Designing a small helical binder for Helicobacter urease

This site on Helicobacter urease posed the problem of covering a largely hydrophobic helical surface bordered by charged side chains and an exposed strand. A binder had to bury the nonpolar patch while leaving the nearby polar groups with partners or access to water. All structures and binding effects described here came from computational prediction, not from laboratory measurement.

Target sequence: MKLTPKEQEKFLLYYAGEVARKRKEEGLKLNQPEAIAYISAHIMDEARRGKKTVAQLMEECVHFLKKDEVMPGVGNMVPDLGVEANFPDGTKLVTVNWPIEPDDFKAGEIKFASDKDIELNAGKEITELKVTNKGPKSLHVGSHFHFFEANRALEFDREKAYGKRLDIPSGNTLRIGAGETKTVHLIPIGGSKKIIGMNGLLNGIADDLHKQKALEKAKHHGFIK

Starting binder, 63 residues: MSEEERELAERLRRFFREARRKGEFPFFRQFNVDTDDFIEFLVEIILDDPELREEYEEFLERH

In silico complex, binder last:
Amino acid sequence: MKLTPKEQEKFLLYYAGEVARKRKEEGLKLNQPEAIAYISAHIMDEARRGKKTVAQLMEECVHFLKKDEVMPGVGNMVPDLGVEANFPDGTKLVTVNWPIEPDDFKAGEIKFASDKDIELNAGKEITELKVTNKGPKSLHVGSHFHFFEANRALEFDREKAYGKRLDIPSGNTLRIGAGETKTVHLIPIGGSKKIIGMNGLLNGIADDLHKQKALEKAKHHGFIK
Amino acid sequence: MSEEERELAERLRRFFREARRKGEFPFFRQFNVDTDDFIEFLVEIILDDPELREEYEEFLERH
Repeated sequence: MKLTPKEQEKFLLYYAGEVARKRKEEGLKLNQPEAIAYISAHIMDEARRGKKTVAQLMEECVHFLKKDEVMPGVGNMVPDLGVEANFPDGTKLVTVNWPIEPDDFKAGEIKFASDKDIELNAGKEITELKVTNKGPKSLHVGSHFHFFEANRALEFDREKAYGKRLDIPSGNTLRIGAGETKTVHLIPIGGSKKIIGMNGLLNGIADDLHKQKALEKAKHHGFIK
Repeated sequence: MSEEERELAERLRRFFREARRKGEFPFFRQFNVDTDDFIEFLVEIILDDPELREEYEEFLERH
């Protein structure tokens, strides 16, 4: 196919949206880029149909995806989304606020019981790990993501990450490029330490009782070699 | 991943990063979204589809 750059932009976005739609139909919770592609393709398709205004699309796409349709924290990472879409009368920008229903946490953050939990985290043990991305693609890990459950392409002493998150500013992400090794610092997840199935390795309280089962499940699914 | 796939992935990353810098993809021009994750997703789906992979190999040779 001999696409110009502009033709490629539209084609690839529609294709990415179709991939995301199929994954959602198969029961997968969408990650951030999949969710964005899903919503963007919907907006572009509705714009082309010409039966809705920009204002109508903006309104109807608020919480277009629900929090149980995406990986935990994905909704909090996308406070707004802009989509350039072709309407019958021209190309227009559709801006949607909160297109994905957020969790009760700050962006990428595990819900804390109180501000005292945040203060206690500042004084808690810091775990230093070397993390190598063995995969072919750059990976991002959010500030409040349960690091134990990070993508299986990331190689590190995964047991030491149990019940912990990145020690970076709330709402930020850490990027680890293909083949890159970074030294990261982890801190305990505060509050109740309840983890809701980010990659399905732990659905419960992150404590010593559940740790052994999570380790066995991680080995079974290739998170730990 | 083969060395050929790793080389194509990096060429695609460079292409998409340059497109982002130029504002060519509408998605890249907007919002508090980490577009690096989106670029990696695009690379993934291109490499996973043999016909799309071939199309992009040819496209990158022209551009």

Each mutant was made from the working design, the best binder up to that point, and compared with it.

With I45F introduced, the predicted affinity of the binder for the target fell sharply. In the binder's third helix, I45 had rested against target Y15, A16 and V19. The mutant had no reliable pose, so its contacts could not be read, but a rigid ring was probably too bulky for this spot.

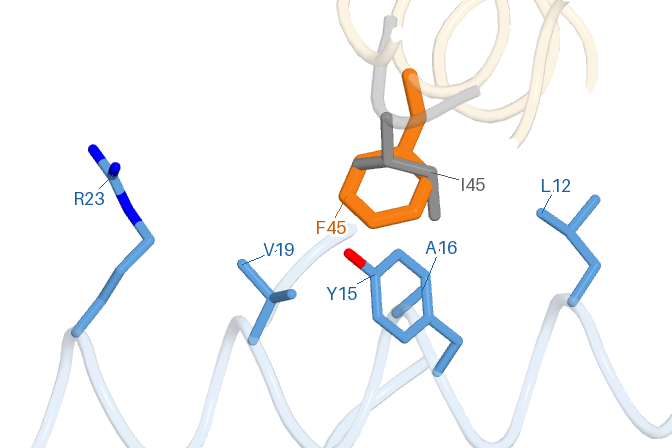
I45F near target L12, Y15, A16, V19 and R23, with the old side chain in gray, the new one in orange and target residues in blue. Each close-up shows one of several predicted models, with close polar atoms joined by dashes; some don't hold up in repeat predictions, and the text doesn't count them.

Applied to the starting design, F31N was predicted to favor binding strongly. The binder's loop residue F31 had lain against target L81, G82 and T95. Asparagine stayed against G82 and hydrogen-bonded to its backbone, which suggested that this exposed strand suited a polar partner better than a ring. The pose shifted too, bringing binder F38 onto target L13. This mutant became the working design.

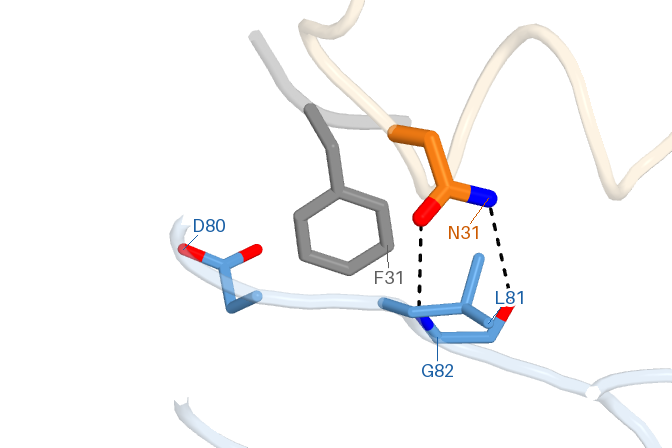
F31N beside target D80, L81 and G82, with the old binder laid onto the new pose.

Once F25L was made, the binder was expected to grip the target about as tightly as before. In the loop after the binder's first helix, F25 had touched target P5, Q8 and E9, and leucine kept P5 and E9. New backbone hydrogen bonds from binder E24 and F28 to target K6 and E9 may have offset the lost contact. The mutation was not adopted.

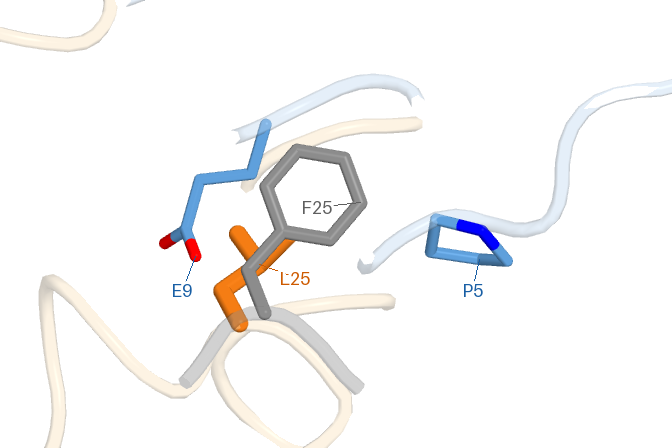
F25L beside target P5 and E9, with the old binder laid onto the new pose.

With F25I, the modelled association deteriorated badly. Isoleucine touched only target E9, the pose moved, and binder E24 also came away from target P5. Since leucine had been tolerated, the likely fault was shape: isoleucine branches at the beta carbon, right beside the backbone.

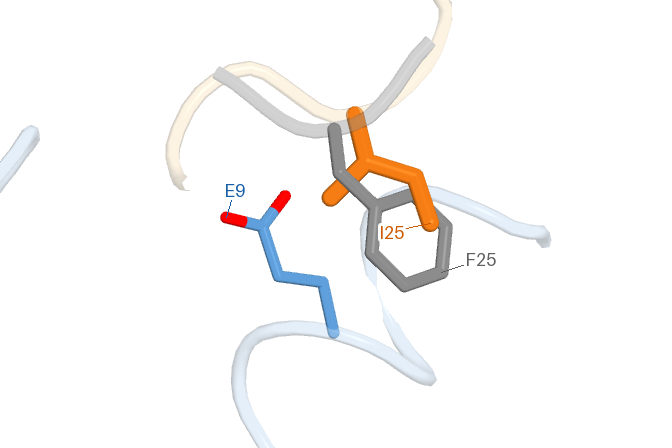
F25I beside target E9, with the old binder laid onto the new pose.

The F16W mutant was predicted to bind more weakly than the working design. Both rings, projecting from the binder's first helix, met target L12, so the larger indole found no new partner. It may instead have nudged the binder aside, as the pose changed and binder D49 lost its packing against target Y15.

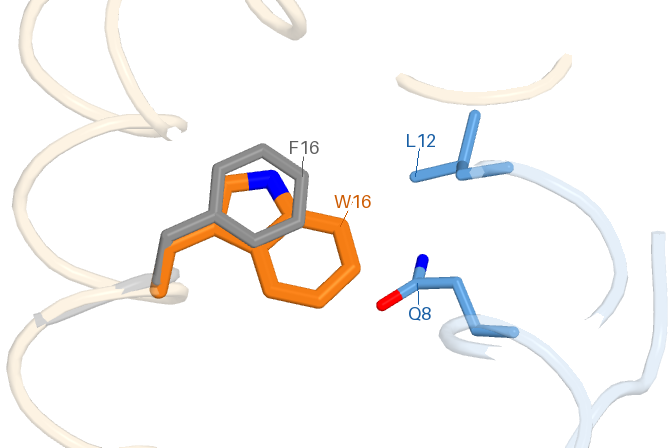
F16W near target Q8 and L12, with the old binder laid onto the new pose.

With E55S introduced, the computed affinity held steady. In the binder's fourth helix, glutamate and serine alike only grazed target M1. Although the pose shifted, this peripheral side chain apparently contributed little, and E55 stayed.

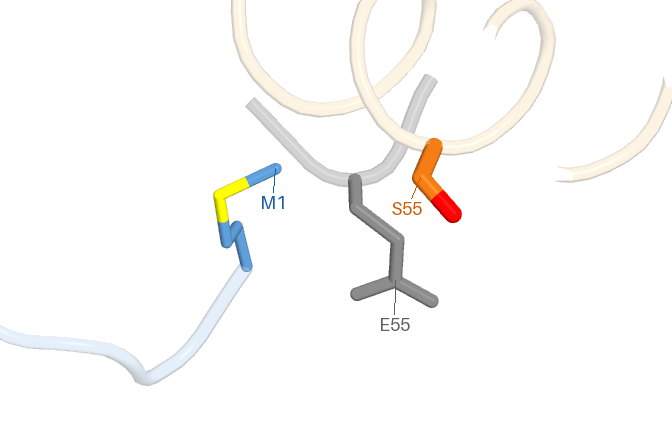
E55S near target M1.

In the model, F41W strongly disfavored binding. F41, in the binder's third helix, had fitted between two target helices, touching A16 and V19 on one and P33 and E34 on the other. No trustworthy pose emerged with tryptophan, plausibly because that groove had no room for a second ring.

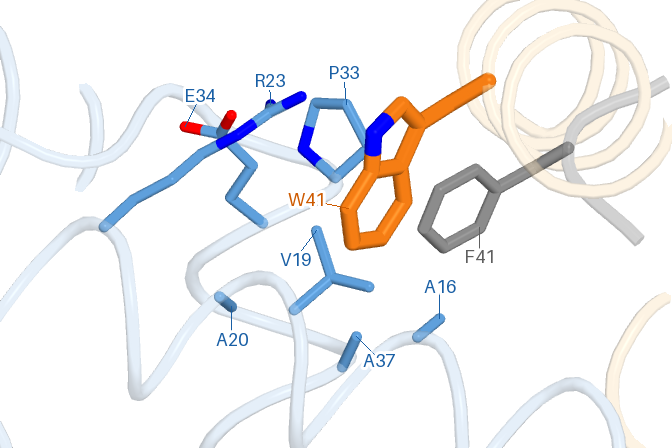
F41W among target A16, V19, A20, R23, P33, E34 and A37.

Once F25P was made, the predicted grip was far looser. Proline kept target E9 but lost P5 and Q8, and in the altered pose binder F27 gave up its backbone hydrogen bond to E9 and its contact with target L81. Proline's short reach and constrained backbone probably distorted the loop.

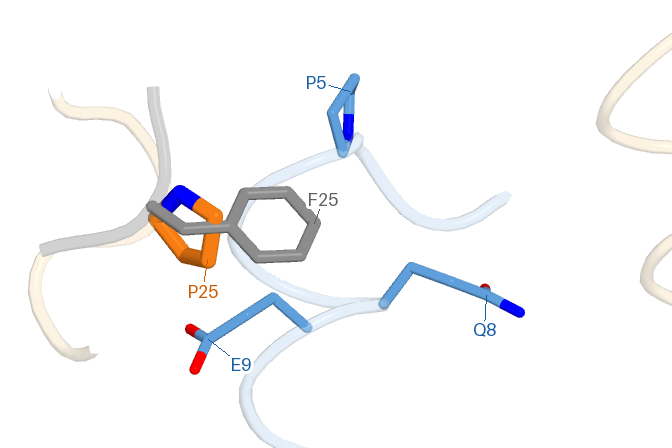
F25P beside target P5, Q8 and E9.

With F25V, the computed association again worsened greatly. Valine reached only target E9, the binder shifted, and its E24 left target P5. Valine, isoleucine and proline thus all missed P5, whereas phenylalanine and leucine, which branch farther from the backbone, both reached it.

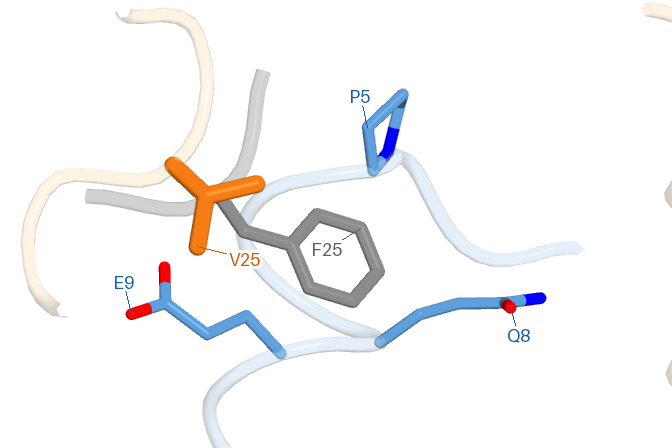
F25V beside target P5, Q8 and E9.

The L42F mutant was predicted to bind more strongly than the working design. In the binder's third helix, leucine had touched only target L12, while phenylalanine spanned L12 and L13, presumably filling spare hydrophobic space. The pose adjusted, adding hydrogen bonds from the backbone of binder F28 to target E9 and from binder E55 to the backbone of target M1. L42F was carried forward with F31N.

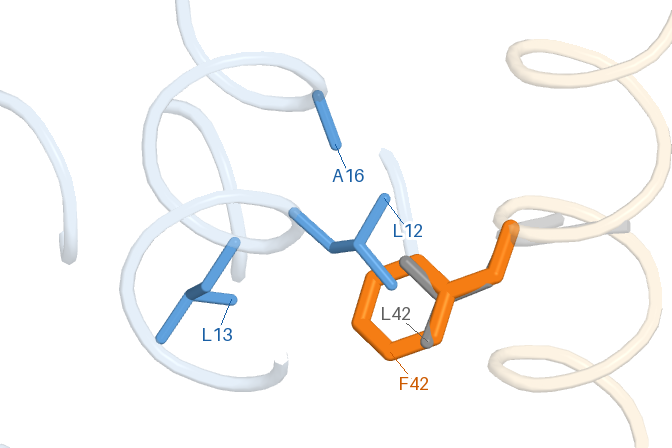
L42F near target L12, L13 and A16.

With F25L introduced into this new background, the predicted affinity rose. Phenylalanine here touched P5 and E9 of the target but no longer Q8, so leucine gave up nothing. Binder E24 gained a backbone-to-backbone hydrogen bond with target K6, and binder Q30 met target G82. The smaller side chain may have let the loop settle closer. A formerly neutral mutation now joined the working design.

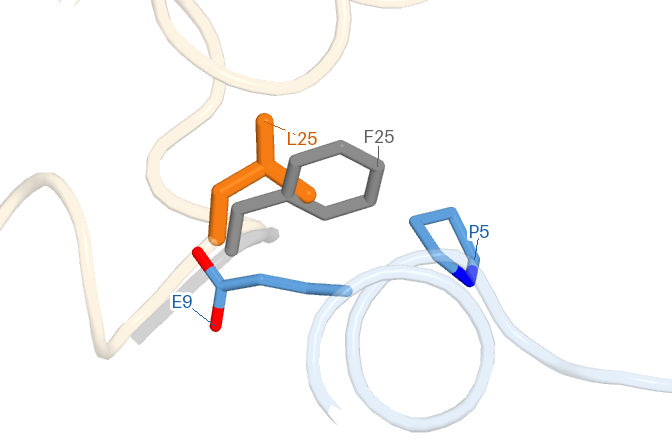
F25L beside target P5 and E9, with the old binder laid onto the new pose.

Applied next, D37A favored binding in the prediction and was kept. Both side chains, in the binder's third helix, lay against target P33. Proline offers a carboxylate no hydrogen bond, so alanine probably made the contact at a lower desolvation cost, and it also suits a helix. Binder D34 gained a backbone hydrogen bond to target Q32, and binder I45 reached target L12.

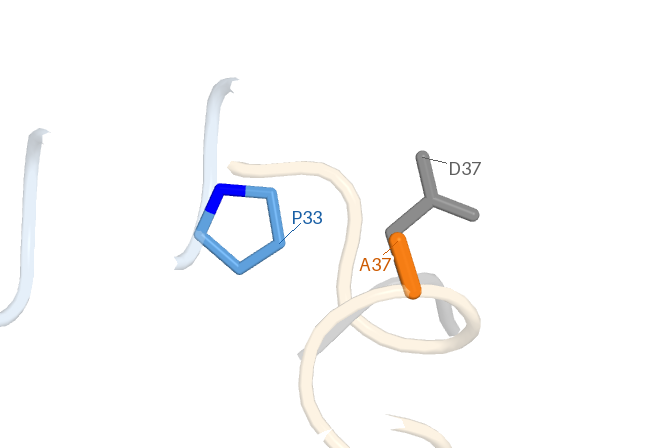
D37A beside target P33.

Once I45E was made, the binder was expected to hold the target much more loosely. Glutamate still touched target Y15 and V19 and formed a salt bridge with target R23, but it lost L12 and A16, and binder E44 lost its own bridge to R23. In effect the mutant seemed to trade one ion pair for another while putting a charge on a nonpolar patch.

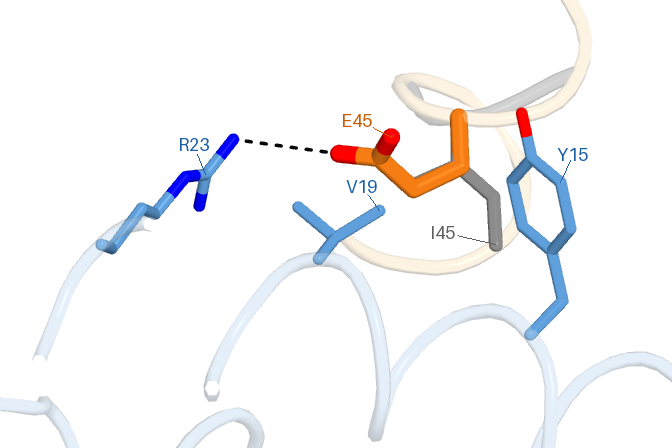
I45E near target Y15, V19 and R23, with the old binder laid onto the new pose.

With F27W, the modelled association declined steeply. From the binder's second helix, F27 had contacted target E9, L13, I36 and L81, with a backbone hydrogen bond to E9. Tryptophan kept only the packing against E9 and L13. The pose moved and the neighboring binder loop lost contacts with target P5 and K6, as though the indole could not seat as deeply.

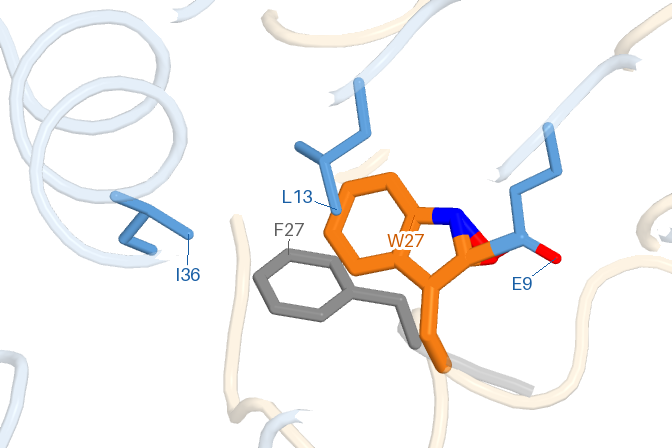
F27W near target E9, L13 and I36, with the old binder laid onto the new pose.

The L52F mutant was computed to bind more weakly than the working design. In the binder's fourth helix, the ring kept leucine's contacts with target F11 and Y15 and added L12, but binder I45 lost L12. The added bulk may simply have displaced a better-fitting neighbor.

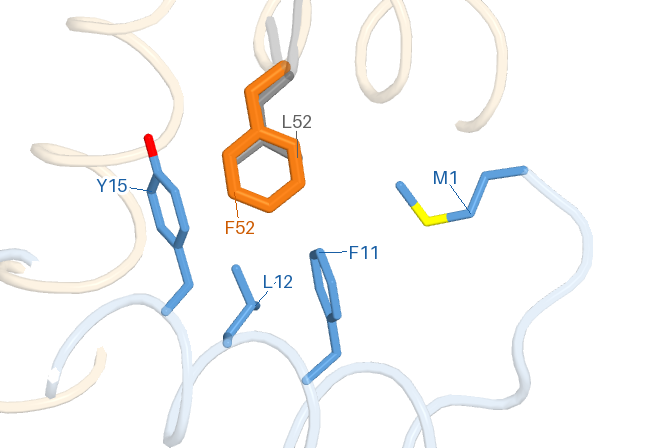
L52F near target M1, F11, L12 and Y15, with the old binder laid onto the new pose.

With E55S introduced into the current design, the predicted affinity was again essentially unchanged. Binder E55 had by now been hydrogen-bonded to the backbone of target M1, which serine hardly reached. Binder R62 bonded to that backbone instead, perhaps compensating, and the mutation was left out.

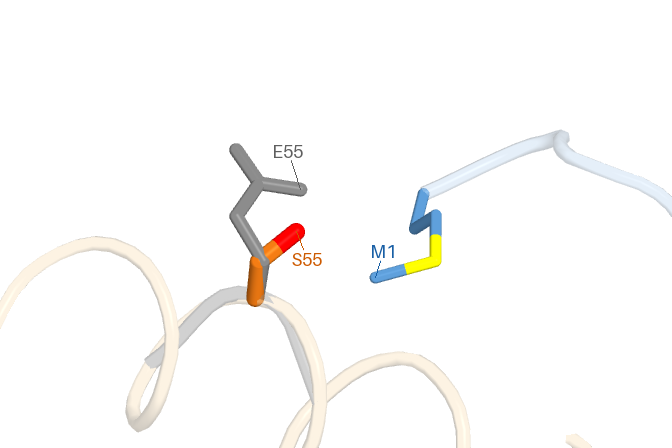
E55S near target M1, with the old binder laid onto the new pose.

Applied to the working design, F42I was predicted to disfavor binding heavily. Isoleucine retained target L12 but lost L13, and the backbone hydrogen bonds from binder E24 and F28 to target K6 and E9 disappeared. Like the original leucine, it apparently could not fill the space the ring occupied.

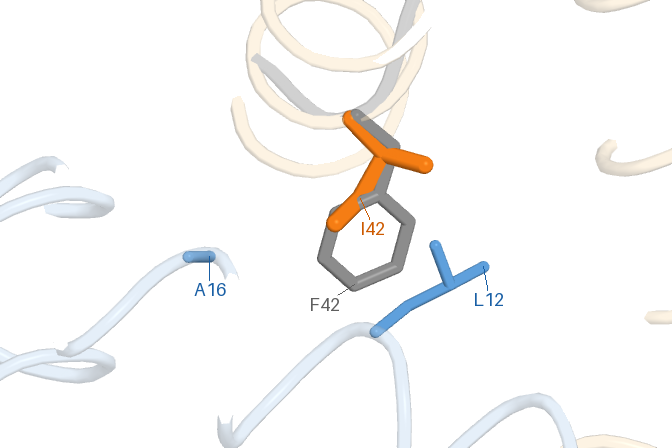
F42I near target L12 and A16, with the old binder laid onto the new pose.

The best design overall was F25L/F31N/D37A/L42F. It had a confidently modelled interface and was predicted to bind far better than the starting binder.

Final binder: MSEEERELAERLRRFFREARRKGELPFFRQNNVDTDAFIEFFVEIILDDPELREEYEEFLERH

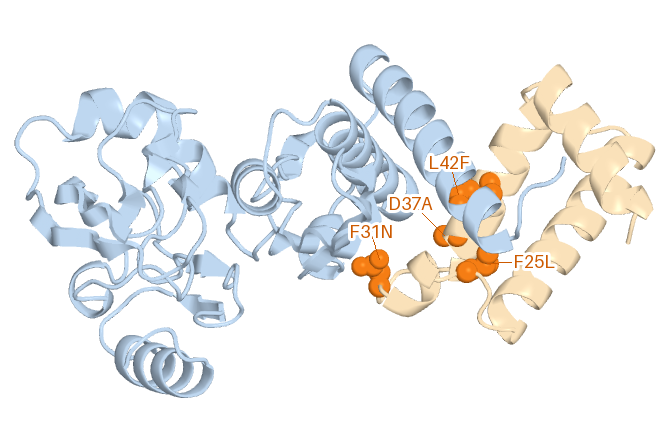
The final complex, with the target in pale blue, the binder in pale orange and side chains that differ from the start as orange spheres.

The predictions favored a closely fitted hydrophobic core. On the binder, this meant phenylalanine at 27 against target L13, I36 and L81, at 41 between the target's helices and at 42 across L12 and L13, with isoleucine at 45 against Y15, A16 and V19. Binder F16 and L52 flanked that core. Around it, the models preferred leucine at 25 reaching target P5, asparagine at 31 bonding to the backbone of target G82, and alanine at 37 against target P33. Binder position 55 accepted either glutamate or serine. The salt bridge from binder E44 to target R23 and the hydrogen bonds from binder D49 and Y56 to target Y15 and Q8 were present in the final model, though those binder residues were never mutated.

The predictions argued against tryptophan at binder positions 16, 27 and 41, phenylalanine at 45 and 52, a negative charge at 37 or 45, beta-branched residues at 25 and 42, and proline at 25. Extra bulk was favored only at 42, where there appeared to be space left to fill.